The target is an acyl-CoA thioesterase from Phycisphaerales, or possibly one domain of it. Enzymes of this family hydrolyse acyl-CoA to a free acid and coenzyme A. The site spans a helix, the edge of a β-sheet and neighbouring loops, and the binder is a helical miniprotein of 88 residues.

Target sequence: MNPTDFTERLVVRLPHTDAAGVVFYPKVFEIEQELFERWLELGGFSLRDMLDRKLAPTPIVRCEADYRLPVRAGDKLVAQLAGVEIGRSGYTLAWTFSLGAEAAISVRVKRVAIDPRAGESVDLPEAFRQWLLETQSRTGGLS

Starting binder: GEERFEDFLEEFYQFQGELFALFGSDKKYDAAEKEMLRLYAQIYMLILEANSKDISEEEREKVYDKIYERFDKLKKIFNEAKAAKASS

Structure prediction before any mutation:
């Protein structure tokens, strides 16, 4: 993943597609999870930090995808983080997946910091909020 | 083993969509919603643990068992909550 503009090239794999050979709706969020993990690492965070309680777990609480063009196994996509929405306890990453010059899929994933013992949202840790703000400044805000 | 865990993951990802449609996000939750969110967050943490580089195969199988137990409970509470909303 390019650390300046949060861009990654990827090739669509056959297990990501339905019977018509088009990217299956649940599978696009698996691709987003991989991009999310790489984005965390660019900020100096990791899923290990959540295991070690250094970072509150932020499970996915809402997923939206808009399919504009069919995407098939073997297609070369360029994934780019298009924007970030930042709340008190939650944040949304918006990704654009492009085929050549055209946006083929738009994905928005909201995550919320949760205390897994209480089942309640908690404030985003300050260091993580600063990474979100830096990301937002490089990509622009969601609108 | 791994085959059962892959089957779980497929079901779990489908379940996430239903769960989010039922109770939403970032709001004040009632007791049932808090319990579902607690179990969901615990399952999330256990999946991370199961996929960590530091885990032995024996430890991973124990983590899988913890996941399955919690997912069964989560599904039960979810189905009860869904049925209650459908009848009101």
């Amino acid at each position: 993943m390019n650390p300046t503009d949060f861009t990654e090239r990827l090739v669509v794999r056959l297990p990501h597609t339905d019977a018509a050979g088009v990217v299956f709706y649940p599978k696009v969020f698996e691709i987003e999870q991989e991009l999310f993990e790489r984005w965390l690492e660019l900020g100096g965070f990791s899923l290990r930090d959540m295991l070690d309680r250094k970072l509150a777990p932020t499970p996915i609480v809402r997923c939206e995808a808009d399919y504009r063009l069919p995407v098939r196994a073997g297609d070369k996509l360029v994934a780019q983080l298009a924007g970030v929405e930042i709340g008190r306890s939650g944040y949304t990453l918006a990704w654009t997946f492009s085929l050549g010059a055209e946006a083929a899929i738009s994905v928005r994933v909201k995550r919320v910091a949760i205390d897994p013992r209480a089942g309640e949202s908690v404030d985003l840790p300050e260091a993580f909020r600063q990474w979100l703000l830096e990301t937002q400044s490089r990509t622009g805000g969601l609108s | 083993g791994e085959e059962r865990f892959e089957d779980f993951l497929e079901e779990f990802y489908q379940f996430q969509g239903e769960l989010f449609a039922l109770f939403g996000s970032d709001k004040k939750y009632d007791a049932a919603e808090k319990e579902m969110l607690r179990l969901y967050a615990q399952i999330y943490m256990l999946i991370l643990e199961a996929n960590s580089k530091d885990i032995s195969e024996e430890e991973r199988e124990k983590v899988y068992d913890k996941i399955y137990e919690r997912f069964d409970k989560l599904k039960k509470i979810f189905n009860e909550a869904k049925a209650a909303k459908a009848s009101s």

All structures and binding outcomes here are computational predictions, and none has been measured.

At the start, the binder's second helix lies along the target's L47, M50, L51, P57, P59, I114 and P116, while binder F20, in the first helix, rests on target I60 and V61. Replacements are always in the binder, and each design is made from and compared with the current lead.

## Design 1

S25M strengthens the modelled interaction and becomes the current lead. The serine, in the loop between the first two helices, only grazes target R62, and the methionine finds no steady partner, so the contacts do not explain the gain.

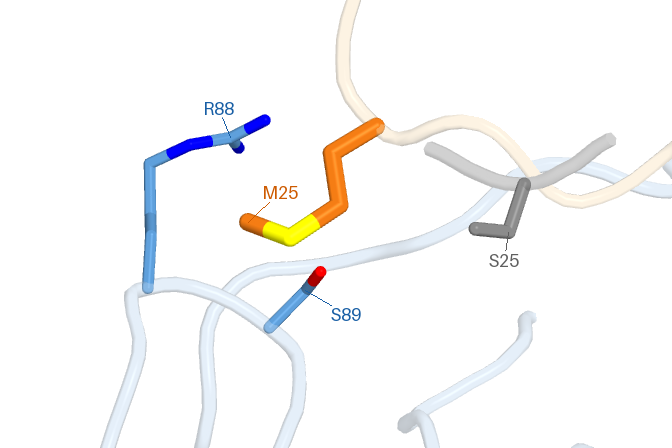
S25M near target R88 and S89, with the old binder laid onto the new pose (old side chain gray, new one orange, target residues blue). Throughout, dashed lines are the polar contacts of just the one model drawn; the text counts only contacts that most of the models share.

## Design 2

With Y13W, L37N, Y44S and D54Q, the modelled interaction gets weaker. In the lead, binder Y13 rests on target P26, L37 on target I114, G119 and E120, and Y44 on target T58 and P59, while D54 brushes target R48. The new complex cannot be placed reliably. Putting small polar groups at two packing positions may be the cost, but no replacement is isolated.

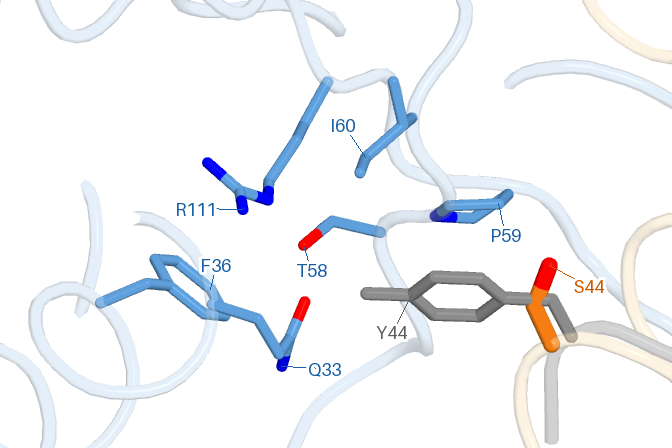
Y44S with target Q33, F36, T58, P59, I60 and R111.

## Design 3

M25D and Y40W make the modelled interaction much weaker. Binder M25 has no steady contact to lose, whereas Y40 packs against target P59 and hydrogen-bonds to the backbone of target I60. Tryptophan is bulkier and lacks the hydroxyl, so it may fit poorly. With no reliable pose, however, the new charge at 25 cannot be excluded as the cause.

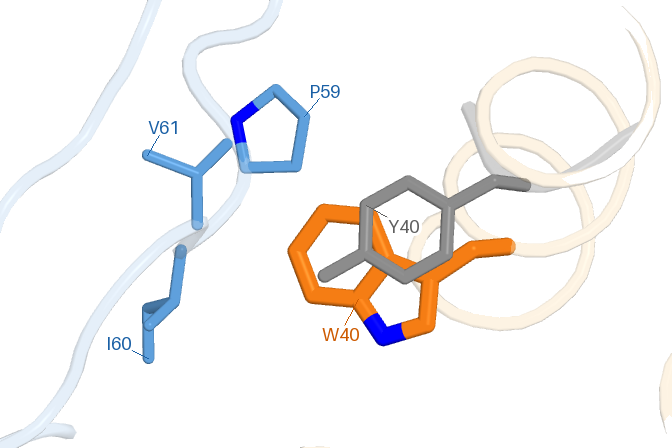
Y40W with target P59, I60 and V61.

## Design 4

Y44N together with E49D gives a much weaker modelled interaction. In the lead, binder Y44 covers target T58 and P59, and E49 just reaches target L51. The new pose is uncertain. An amide is plausibly a poor partner for the nonpolar proline ring, although the aspartate may also contribute.

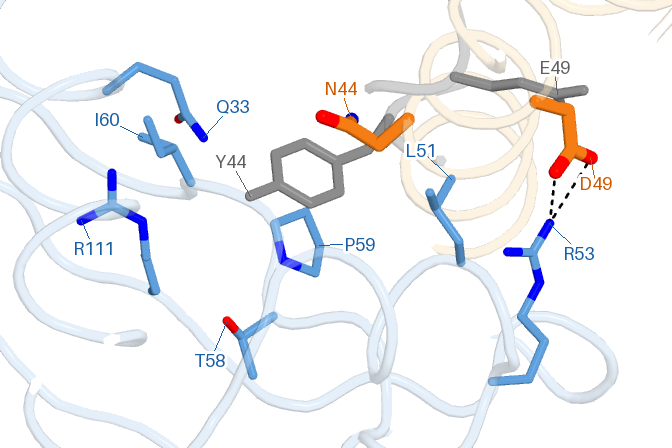
Y44N and E49D with target Q33, L51, R53, T58, P59, I60 and R111.

## Design 5

L48I makes the modelled interaction stronger and is carried forward. Late in the second helix, leucine touches only target L47, while isoleucine also reaches target L51. Moving the branch closer to the backbone appears to suit this nonpolar surface. Elsewhere, binder M25 gains packing with target V61, K34 with target E120, and Y44 with target M50, suggesting that the whole binder settles differently.

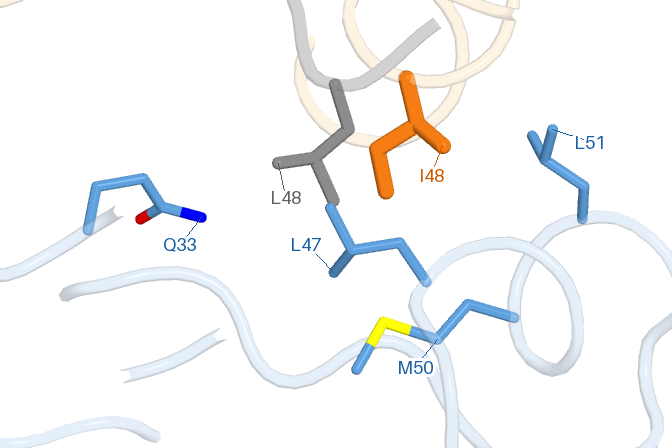
L48I with target Q33, L47, M50 and L51.

## Design 6

The modelled interaction is much weaker after E2Y, E6Q, M25S and I48L. Binder positions 2 and 6 have no steady contacts in either form. The other replacements undo both earlier gains and probably account for the drop: S25 gives up target V61 and V112 for a glancing contact with R62, and L48 loses target L51. Packing also disappears between binder K34 and target E120, and between binder M45 and target L51.

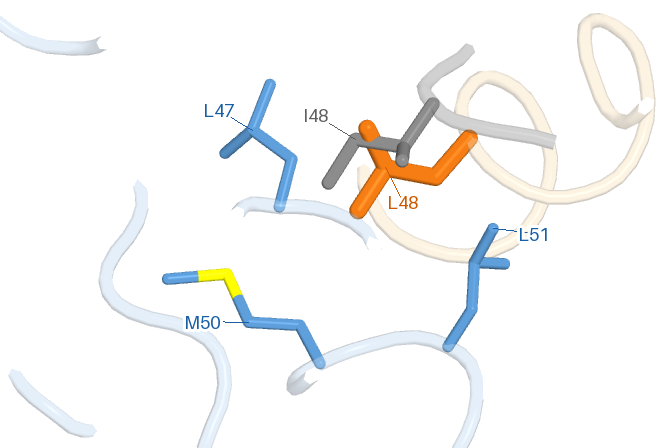
I48L with target L47, M50 and L51.

## Design 7

Q16L with M25S weakens the modelled interaction. In the first helix, glutamine skims target I60, and leucine makes no lasting contact. Serine at 25 again abandons target V61 and V112, only brushing K110. Loss of this nonpolar cover is the likelier cause, though the two effects are not separated.

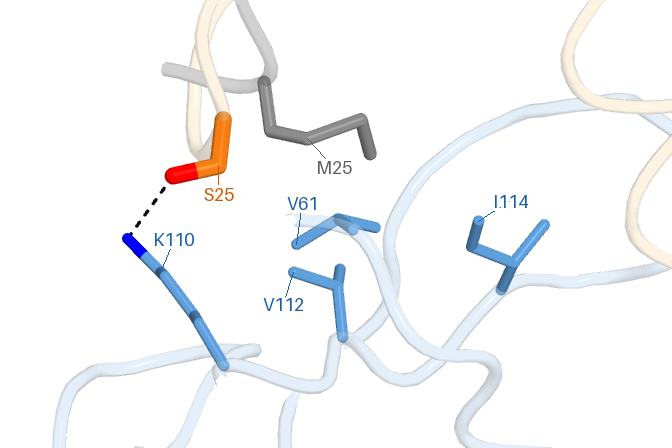
M25S with target V61, K110, V112 and I114.

## Design 8

F20M and D26K yield a weaker modelled interaction. Methionine keeps the phenylalanine's contact with target V61 and adds I60, and binder M25 now touches target K110. Binder D26, however, loses its salt bridge to K110, and the lysine finds no partner. Reversing the charge beside a basic residue may outweigh the added packing.

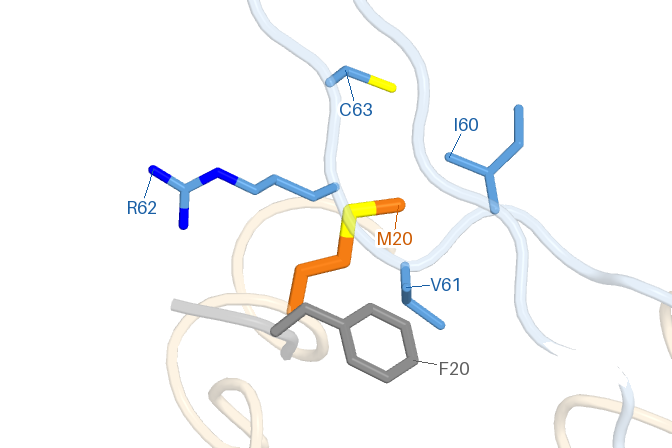
F20M with target I60, V61, R62 and C63.

## Design 9

Combining F12S, Q42N, M45L and S52L strengthens the modelled interaction, and all are kept. Binder position 12 stays out of contact, and N42 retains the hydrogen bond to the backbone of target P116 but no longer packs against it. Binder L45 adds target M50 to the methionine's partners, L51, P57 and P116. Binder L52 reaches target L51, which serine does not, and I48 gains target M50. Fuller burial of this hydrophobic patch is a reasonable explanation, without credit to any one replacement.

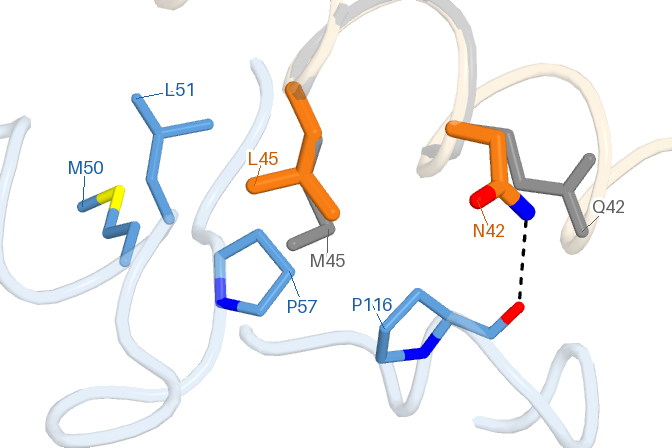
M45L and Q42N with target M50, L51, P57 and P116.

## Design 10

Q16I and M25F give a stronger modelled interaction and join the current lead. Binder position 16 shifts from target I60 to V61, and F25 keeps V61 while releasing V112. Hydrophobic side chains thus gather around the exposed valine, which may be what helps. In the first helix, binder E10 gains packing with target P26, and E6 forms a salt bridge with target K27 while approaching the like-charged E30.

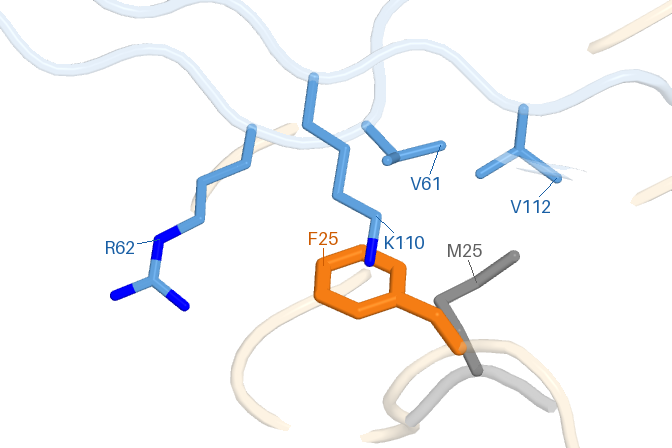
M25F with target V61, R62, K110 and V112.

## Design 11

After D26L, Y29S, K34R and L45V, the modelled interaction gets weaker. Binder position 26 loses a salt bridge to target R88 and a hydrogen bond to S89, and position 29 loses faint contacts with target G119 and S121. Binder R34 does not reproduce the lysine's salt bridge to target E120, and the shorter V45 misses target M50 and P116. Binder R38 also loses its hydrogen bond to the backbone of target A118, and E6 leaves target K27 and E30. The cost cannot be apportioned among these losses.

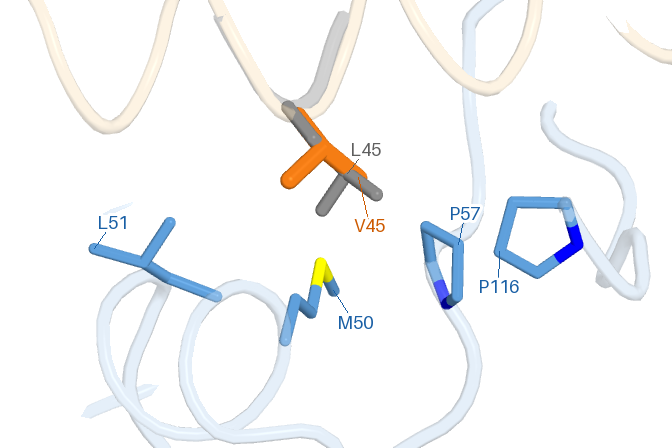
L45V with target M50, L51, P57 and P116.

## Design 12

E2R with F23M makes the modelled interaction stronger, and both are retained. Neither first-helix position touches the target steadily, before or after, so the effect is presumably indirect. Binder D26 gains a hydrogen bond to target S121, E6 moves away from target K27 and E30, and E10 comes near E30. These shifts do not clearly explain the gain.

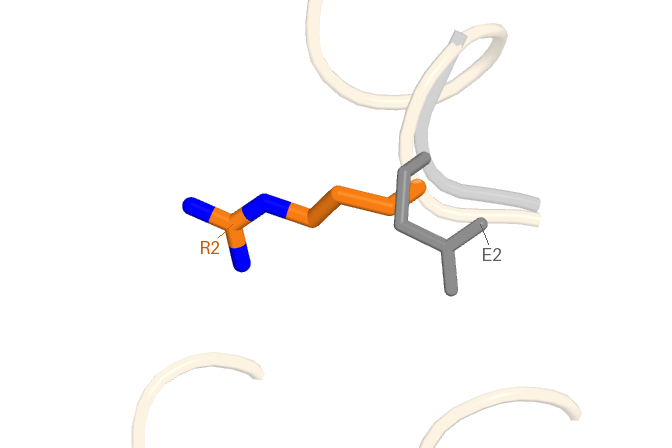
E2R, with no target residue close enough to be drawn.

## Design 13

E10Y, D26E, K34R and N42I leave the modelled interaction about the same, and the lead stays. Binder Y10 trades a salt bridge with target K27 for a hydrogen bond, removes the like-charge pairing with E30, and packs against F24, P26 and K27. Binder E26 keeps target S89 but exchanges R88 and S121 for a salt bridge to K110, a hydrogen bond to the G90 backbone and packing on V112. Binder R34 touches target E120 without a salt bridge, and I42 loses target P116. Gains and losses may cancel.

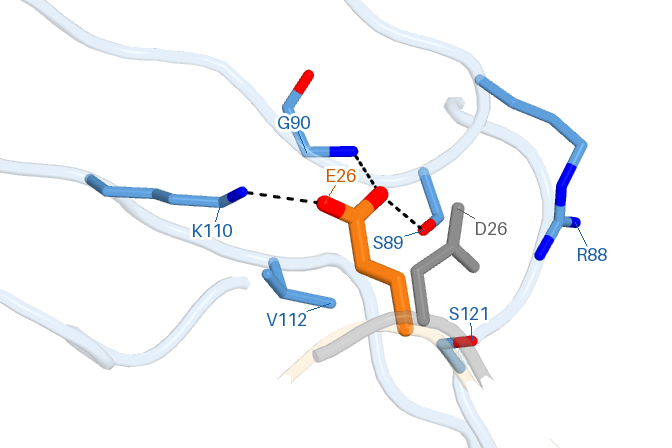
D26E with target R88, S89, G90, K110, V112 and S121.

## Design 14

L45V and I48V weaken the modelled interaction. Binder V45 retains only target P57, losing M50, L51 and P116, while V48 keeps target L47 and L51 but loses M50. Valine is still hydrophobic but has one carbon fewer, so the pair seems too short to fill the patch.

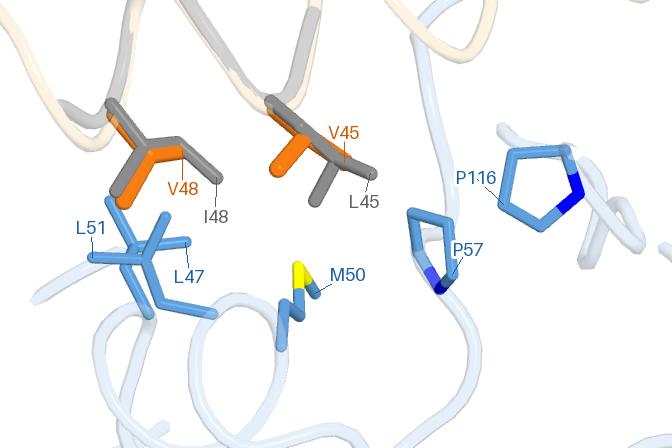
L45V and I48V with target L47, M50, L51, P57 and P116.

## Design 15

Y44V leaves the modelled interaction essentially unchanged and is not adopted. Tyrosine spreads over target M50, P57, T58 and P59, whereas valine touches only P59. The ring therefore appears dispensable in this lead. Given the earlier serine and asparagine designs, nonpolar contact with the proline may matter more than size, although those designs carried other replacements.

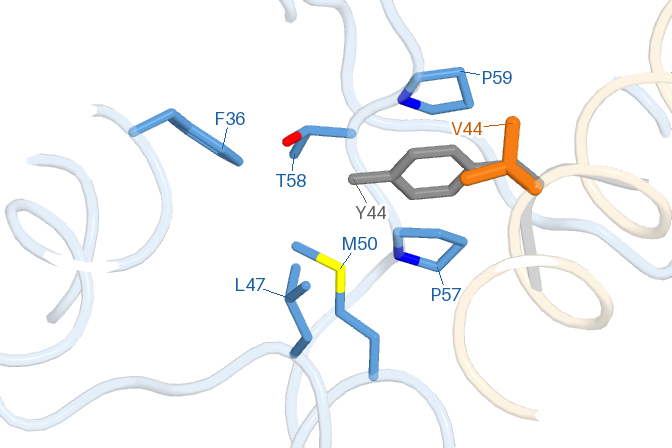
Y44V with target F36, L47, M50, P57, T58 and P59.

## Design 16

With F20S and L45Y, the modelled interaction becomes much weaker. Serine swaps packing on target V61 for a hydrogen bond to its backbone. Tyrosine keeps the leucine's partners and adds target R53, but binder A41 loses target I114, and N42 loses its hydrogen bond to target P116. The larger ring may lift the helix, the serine may leave V61 poorly covered, or both.

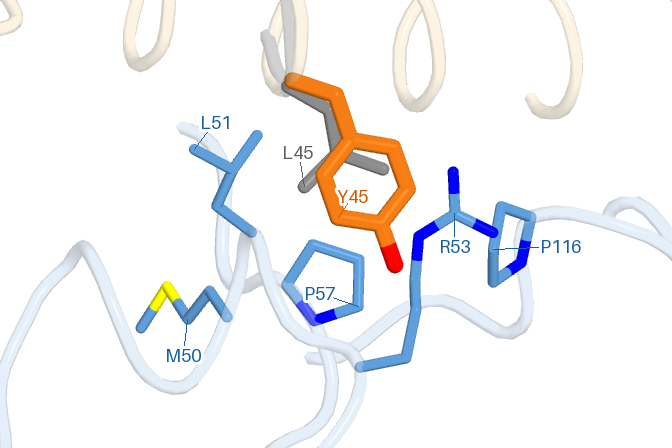
L45Y with target M50, L51, R53, P57 and P116.

## Design 17

N42T makes little difference to the modelled interaction and is not kept. Threonine only grazes target P116, without the asparagine's hydrogen bond to its backbone, which suggests that this bond contributes little.

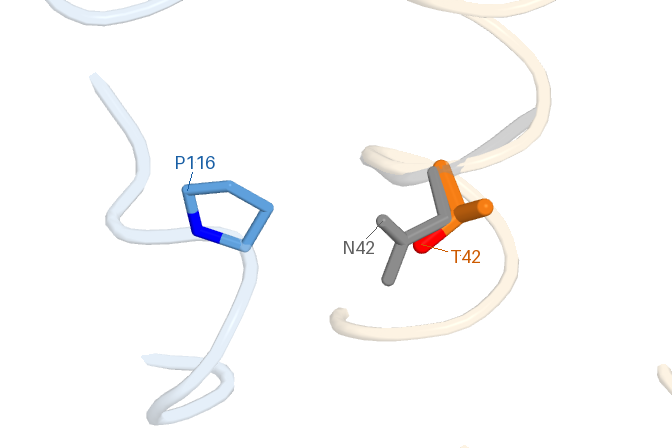
N42T with target P116.

## Design 18

For E10Q with K34R, the modelled interaction stays about level, so the lead is unchanged. Binder Q10 still rests on target P26 but sheds both the attraction to K27 and the repulsion from E30, which may offset each other. Binder R34 preserves the salt bridge to target E120 and also touches G119.

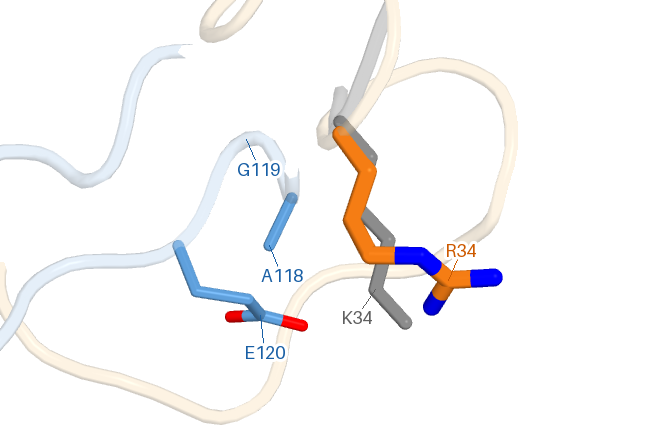
K34R with target A118, G119 and E120.

## The final design and what the target favors

Design 12 is the best overall, with a confidently predicted interface and a much stronger modelled interaction than the start. It carries E2R, F12S, Q16I, F23M, S25F, Q42N, M45L, L48I and S52L.

Final binder: GRERFEDFLEESYQFIGELFALMGFDKKYDAAEKEMLRLYANIYLLIIEANLKDISEEEREKVYDKIYERFDKLKKIFNEAKAAKASS

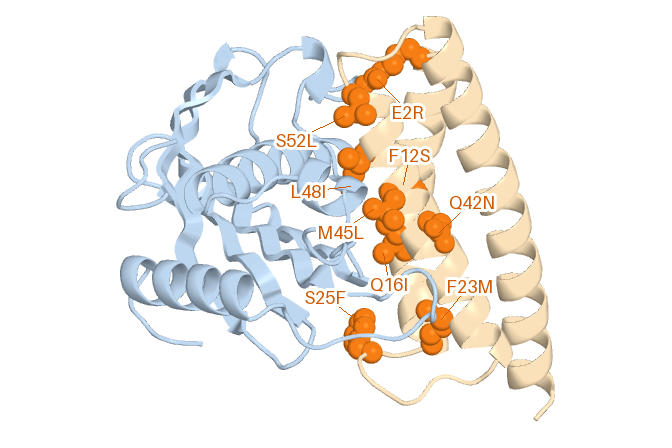
The whole final complex, with the target pale blue, the binder pale orange and side chains that differ from the start as orange spheres.

The predictions favor hydrophobic cover of two areas. Over target L47, M50, L51 and P57, they favor medium-sized aliphatic side chains: binder L45, I48 and L52, with the isoleucine supported by a single replacement. Around target V61, they favor binder I16, F20 and a large nonpolar residue at 25. Between these areas, binder Y40 meets target P59 and the I60 backbone and is best retained, while position 44 accepts tyrosine or valine.

Among polar contacts, the predictions favor an acid at binder position 26, facing target R88 or K110. Binder positions 10, 34 and 42 appear more tolerant. The replacements to avoid, all judged in combination with others, are small polar residues at 20, 25 or 44, lysine or leucine at 26, tryptophan at 40, tyrosine at 45, and shortening 45 and 48 to valine.